A leucine on one of the target's helices lay beneath two helices of the binder, with a lysine next door. The target was a bacterial enoyl-CoA hydratase/isomerase family protein, and the binder was a 75-residue miniprotein. Every structure and binding outcome here was computed, and none came from an assay.

The target read: MTENPLLYEKDGAVARVTLNRTGAINAFTIEMRDLLWEHLGAIRDDPDIRVAIFRGAGDRGFSAGADIAEFGSGPSLYDSRRARRERDVWGLMLTIDKPLIAQLHGFALGAGLELSLCCDFRIAADDAVLGLPEVKLGYIPSAGGTQLLPRAVRSSLAREMILTGEPIGSRRALAAGLVHAVTTTARLDDEASLLAAKLCAQPRSAIGAAKRALAASLETSLESGLAVERALAGALQAQGAGDGR

The first parent sequence read: SEPRPDGLSDEEFEAMKEKLRRTVQKFIDNPDNGLNDAEKQQLRDKVEELVAAGDATAFYMEIFVAITEIDMAKR

Here is the predicted structure of the unmutated complex.
Amino acid sequence: MTENPLLYEKDGAVARVTLNRTGAINAFTIEMRDLLWEHLGAIRDDPDIRVAIFRGAGDRGFSAGADIAEFGSGPSLYDSRRARRERDVWGLMLTIDKPLIAQLHGFALGAGLELSLCCDFRIAADDAVLGLPEVKLGYIPSAGGTQLLPRAVRSSLAREMILTGEPIGSRRALAAGLVHAVTTTARLDDEASLLAAKLCAQPRSAIGAAKRALAASLETSLESGLAVERALAGALQAQGAGDGR
Amino acid sequence: SEPRPDGLSDEEFEAMKEKLRRTVQKFIDNPDNGLNDAEKQQLRDKVEELVAAGDATAFYMEIFVAITEIDMAKR
């Protein structure tokens, strides 16, 4: 390998993860998944990091998503999960209590869009094209898209995107709530950094508890989710009472 | 020898070329895909361009992009 395909930069309290295979529209390889595992561990465990931003290098986009393991001779995603249970990078990403921001420009397709769906926020450039085209080639989204997309948008849009394989642009993504904001490509880094700054201004433990409570709303019944919320709120208040002194 | 950019043996790469050709041809041959003749030819040309470039990691993502560009142009 001649270039680092997944950059990790620490900028104060913000970690910036840059997908860096620009000649391949930042498509994931096994090497990138292994590096992502390491970087996610750093984000989770580094007490100085409060927020992470995921972005793509190059003009063509965030990531076109497909990798050789999904379509080639390498271990299948199924076999990889069985053999590497502790290194399920998408699963690890979903467990992180710190806010995660995806910066999307150009193509965000397939596993690239699926990566962004693991984030708490998606900020899109006005040129962003979002899609899960797998069915057109006889496949389905296999890195969480069939589960995460309908949790981010209304079922009708999720079904349209997944069952037709057709993309949507940034304006439709904004109107559907799939992305938090749309800006120009020139402003994209600044807008993501502004959001990161807002999140860094909040108490760490409160943000983590709120994120975990929000995740419960998507995974459990209302009754069970309210029980989780009460437990997290109680634990936070016990910490705050101690810290207040 | 120098490893291939995609990490495949020559035999694995030949298999991936055939798989790419077969997969895209099935899509082109689907009568309900909404493609016109020029768009079908665009995809055939793209497959051969990708095969000639010799990097299997580019195969399916560039096809996803090509299909997406066709869909966008119809809007």

We began with binder swaps of threonine 23 to phenylalanine and phenylalanine 64 to tryptophan. Both old residues touched that leucine, target Leu137, and Phe64 also met target Phe71 and Pro133. Predicted association was on par with the parent sequence, which stayed. Trp64 hydrogen-bonded to the target's Ala64 backbone, and the pocket apparently had room for a larger ring.

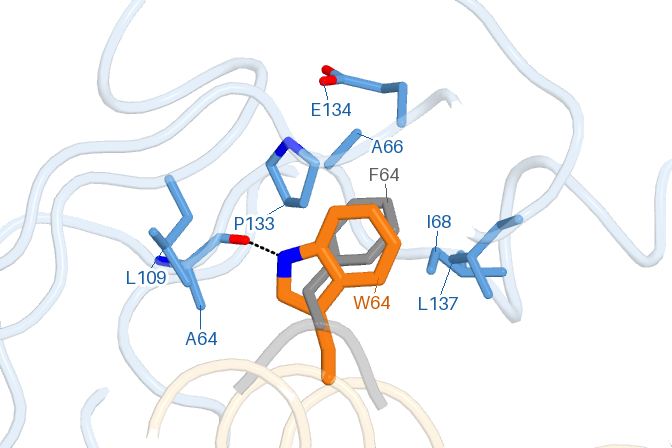
Phenylalanine 64 (gray) to tryptophan (orange), with target Ala64, Pro133 and Leu137 in blue. Throughout, dashed lines are the polar contacts of just the one model drawn; a bond that most other predictions lack is treated as absent in the text.

Next came glutamate 62 to alanine and threonine 68 to tyrosine. Glu62 had formed a salt bridge with target Arg60, while Thr68 touched target Phe107, Leu109 and Pro167. This variant was predicted to bind about as well and was set aside. The binder shifted, and a new bridge from its Asp55 to target Arg21 perhaps offset the lost one.

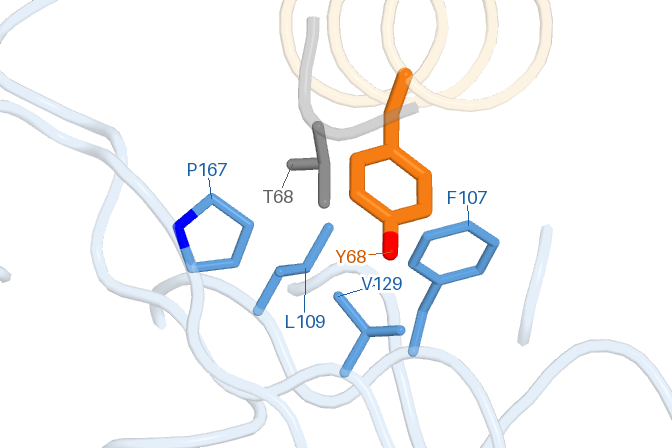
Threonine 68 to tyrosine, with target Phe107, Val129 and Pro167.

Phenylalanine 27 to tyrosine altered a ring resting against target Lys136 and Leu137. This was a keeper, with better predicted binding, and became the parent sequence. Tyr27 had the same partners, so its contacts did not explain the gain, although binder Glu12 now hydrogen-bonded to target Ser76.

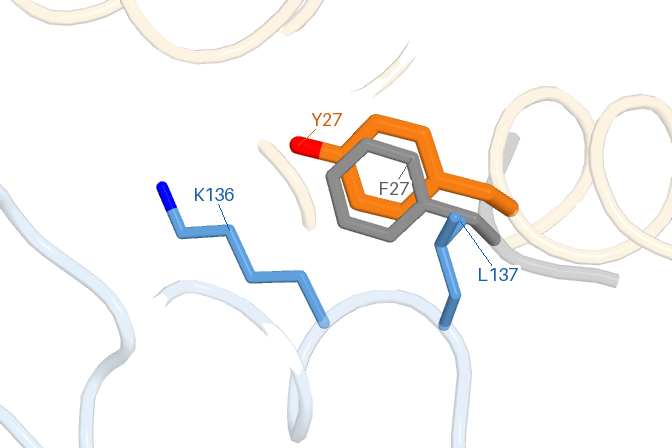
Phenylalanine 27 to tyrosine, with target Lys136 and Leu137.

Tyrosine 27 to glutamate changed that position again, alongside glutamate 69 to aspartate, where the old residue touched target Phe107. The modelled complex was far weaker, and the binder could not be placed reliably. Losing the ring, shortening the acid, or both may have removed needed packing.

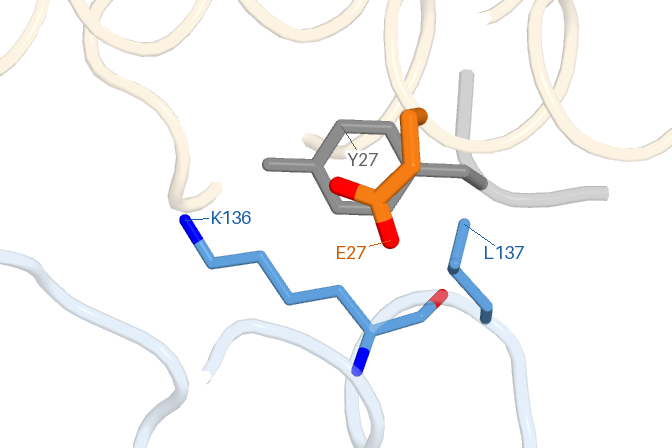
Tyrosine 27 to glutamate, with target Lys136 and Leu137.

Glutamate 12 to leucine replaced the residue bonded to the backbone and side chain of target Ser76. Computed binding was weaker than the parent's. Leucine only grazed target Ser73 and Ser76, and its inability to make those hydrogen bonds was the likely cost.

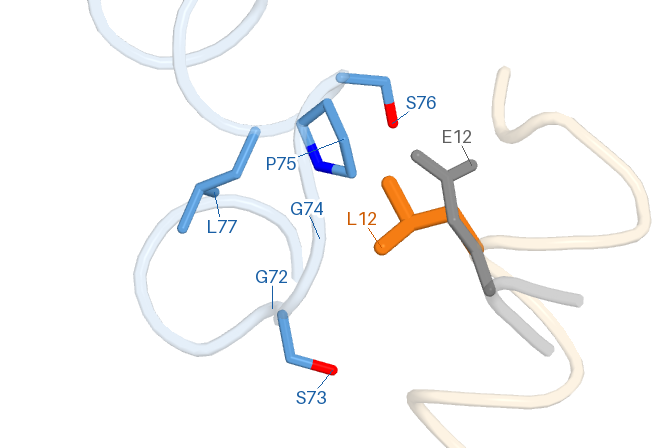
Glutamate 12 to leucine, with target Ser73, Pro75 and Ser76.

Glutamine 41 to glutamate came with aspartate 71 to glutamate. Gln41 had no lasting contact, whereas Asp71 paired with target Lys136. Predicted association was disfavored relative to the parent sequence. The salt bridge survived, but binder Glu12 lost target Ser76. The longer acid may have nudged the binder, though neither swap was tried alone.

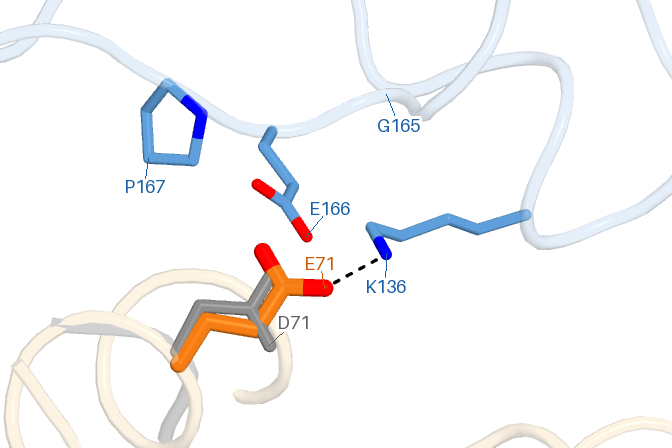
Aspartate 71 to glutamate, with target Lys136 and Glu166.

Aspartate 55 to alanine and phenylalanine 64 to glutamine changed the partner of target Arg21 and the ring beside target Phe71. The variant was predicted to bind far worse. Ala55 made no bridge, and Gln64 kept only target Pro133 and Leu137. Both the missing charge pair and a polar amide in a greasy pocket plausibly hurt.

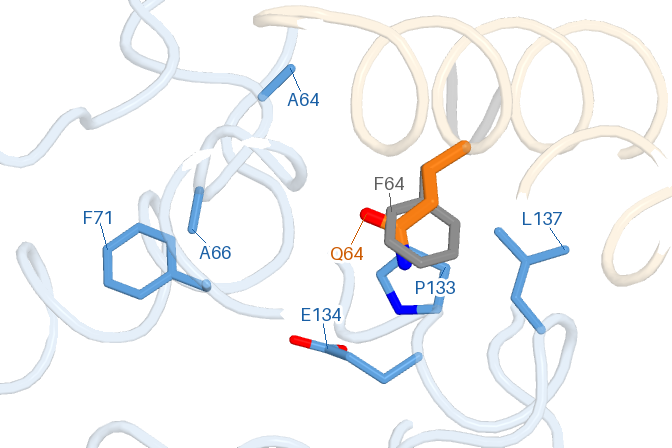
Phenylalanine 64 to glutamine, with target Phe71, Pro133 and Leu137.

Then came alanine 56 to leucine and tyrosine 60 to valine. Ala56 had brushed target Ile68, and Tyr60 lay against target Phe71 and Leu137. The prediction was no gain, no loss, so the parent stayed. Val60 met target Gly65, Ala66 and Phe71, suggesting that a smaller hydrophobic group could serve.

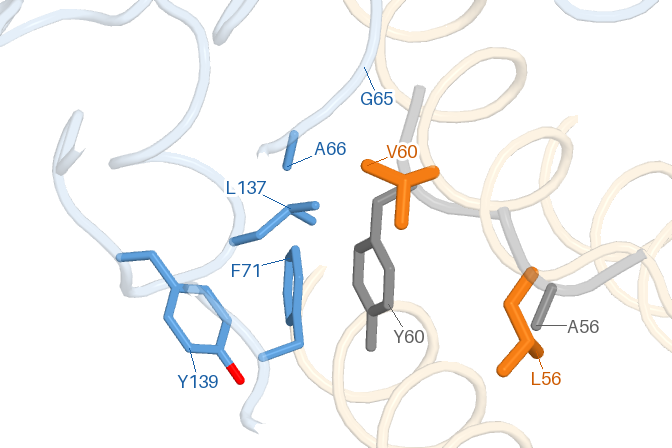
Tyrosine 60 to valine and alanine 56 to leucine, with target Ala66 and Phe71.

Phenylalanine 64 to isoleucine and aspartate 71 to glutamate revisited the pocket ring and the partner of target Lys136. With both introduced, the modelled complex was weaker. The bridge held, but Ile64 missed target Phe71 and Glu134. Poorer filling might have contributed, although Glu71 had already appeared in a weaker variant.

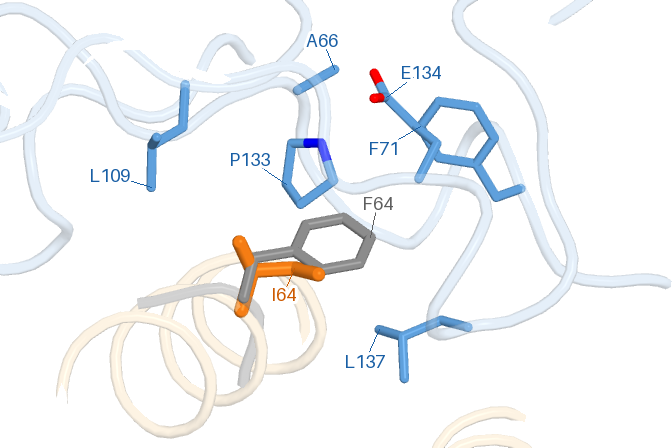
Phenylalanine 64 to isoleucine, with target Phe71, Pro133 and Glu134.

Glutamate 62 to serine and aspartate 71 to asparagine replaced the acids paired with target Arg60 and Lys136. Predicted binding was far weaker than the parent's. Both bridges vanished and the binder moved, suggesting that these charges together helped position its third helix.

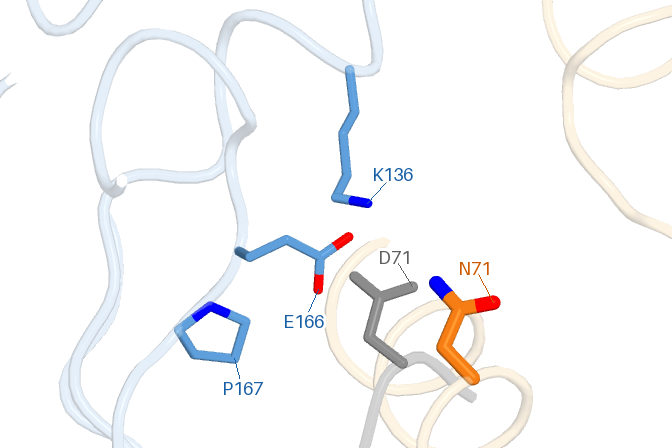
Aspartate 71 to asparagine, with target Lys136 and Pro167.

Alanine 56 to phenylalanine accompanied threonine 57 to methionine. Both old residues lay by target Ile68, and Thr57 also touched target Thr29 and hydrogen-bonded to target Arg21. Association was strongly disfavored in the prediction. Phe56 found no stable partner and Met57 kept only target Ile68, so the lost hydroxyl or the added bulk may have been responsible.

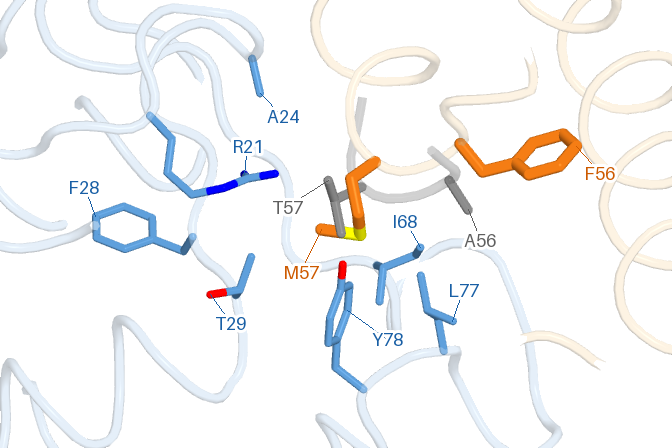
Threonine 57 to methionine and alanine 56 to phenylalanine, with target Arg21 and Ile68.

Glutamate 62 to aspartate and aspartate 71 to glycine returned to the partners of target Arg60 and Lys136. This variant was expected to bind far worse. Neither bridge remained. Asp62 was probably too short, and glycine may also have loosened the helix.

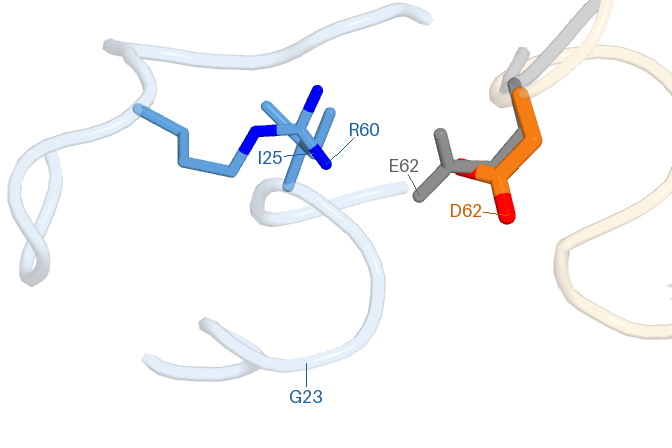
Glutamate 62 to aspartate, with target Ile25 and Arg60.

Glutamate 62 to aspartate was then paired with glutamate 69 to aspartate, at the contacts with target Arg60 and Phe107. This one was dropped, with far worse predicted binding. Asp62 made no bridge, and Asp69 only skimmed target Phe107. Charge was unchanged, which pointed to shorter reach or aspartate's poor fit in helices.

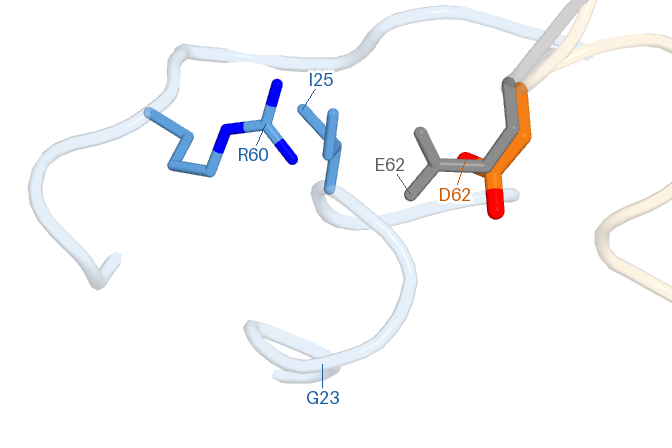
Glutamate 62 to aspartate, with target Gly23, Ile25 and Arg60.

Methionine 61 to valine came with arginine 75 to glutamine. Met61 had lain against target loops around Ala27 and Ala64, and Arg75 paired with target Glu166. The modelled complex was tighter, and both swaps entered the parent sequence. Val61 covered a smaller patch, and Gln75 hydrogen-bonded to the target's Pro167 backbone. Either might have helped, even as binder Glu12 let go of target Ser76.

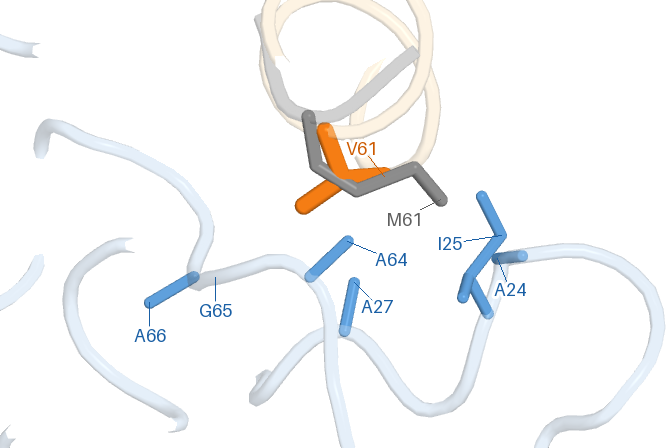
Methionine 61 to valine, with target Ala27, Ala64 and Gly65.

Threonine 57 to glutamate and phenylalanine 64 to tyrosine altered the hydrogen bond to target Arg21 and the ring against target Pro133, Glu134 and Leu137. Computed binding matched that of the parent, which was retained. Glu57 bridged to target Arg21, and Tyr64 bonded to the target's Glu134 backbone. Repulsion between Glu57 and target Asp67 and Glu70 may have cancelled any benefit.

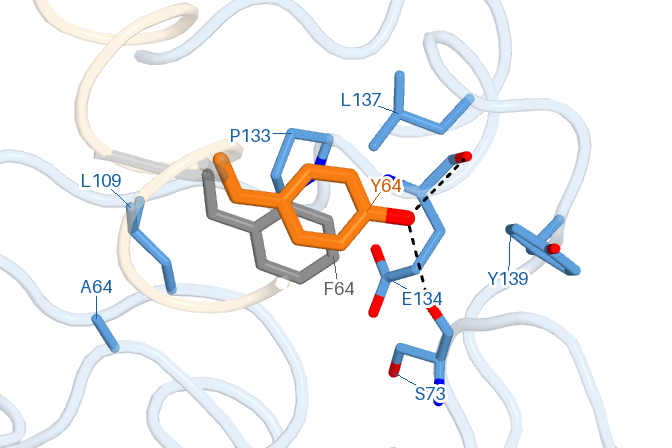
Phenylalanine 64 to tyrosine, with target Pro133, Glu134 and Leu137.

Valine 61 to proline came with isoleucine 63 to methionine. Val61 had touched target Ala27, Ala64 and Gly65, and Ile63 touched target Leu137. Predicted association was favored over the parent sequence, and both swaps were carried forward. Pro61 traded target Gly65 for Ala66, Met63 scarcely reached target Leu137, and binder Glu12 regained the target's Ser76 backbone. A compact proline early in the helix perhaps seated the binder better, though its effect was not isolated.

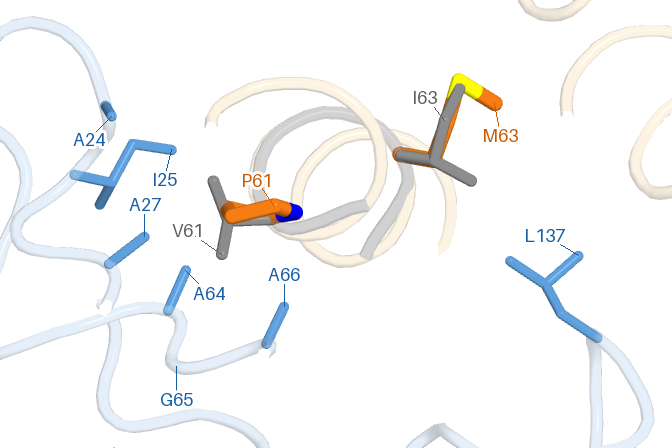
Valine 61 to proline and isoleucine 63 to methionine, with target Ala27, Ala66 and Leu137.

Methionine 16 to alanine was combined with leucine 20 to phenylalanine. Met16 had rested on target Ile68 and Phe71, while Leu20 had no regular partner. The variant was predicted to bind about as well and was not adopted. Ala16 touched target Ser73 and Phe20 stayed unengaged, so the methionine's packing seemed dispensable here.

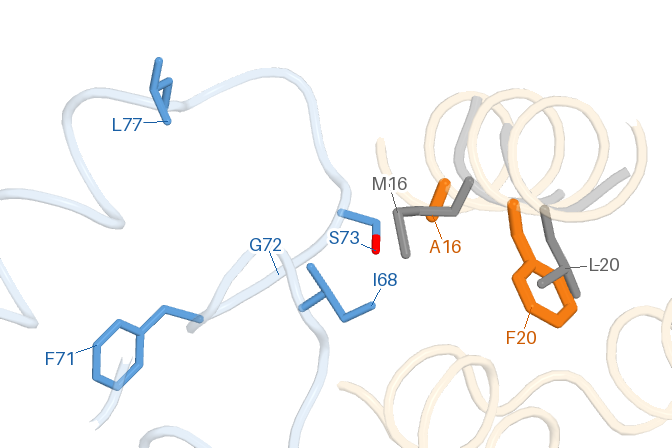
Methionine 16 to alanine and leucine 20 to phenylalanine, with target Ile68, Phe71 and Ser73.

The best design overall thus carried Tyr27, Pro61, Met63 and Gln75, and was predicted to bind far better than the start, with a confidently modelled interface.

Its sequence read: SEPRPDGLSDEEFEAMKEKLRRTVQKYIDNPDNGLNDAEKQQLRDKVEELVAAGDATAFYPEMFVAITEIDMAKQ

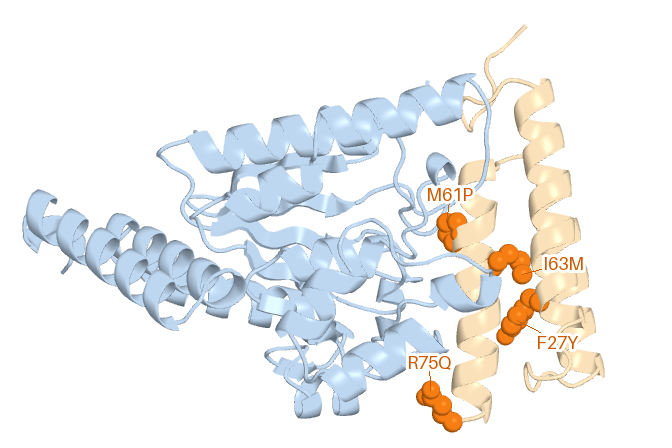
The whole final complex, with the target pale blue, the binder pale orange and the side chains changed from the start as orange spheres.

So what did this target want? The predictions favored an interface carried by the binder's third helix, with an aromatic ring at 64 against target Pro133 and Leu137. Around it, they favored aspartate at 71 for target Lys136, glutamates at 62 and 69 for target Arg60 and Phe107, and polar partners at 55 and 57 for target Arg21, although one variant gave up the Arg60 bridge at no net cost. Compact residues at 61 fared well, in company with the swaps to Gln75 and Met63. On the first helix, the preferences were tyrosine at 27 and glutamate over leucine at 12.

The things to avoid, judging mostly from paired swaps, were shortening the acids at 62 and 69, lengthening or neutralizing the one at 71, adding bulk at both 56 and 57, and giving up the ring at 27 or 64.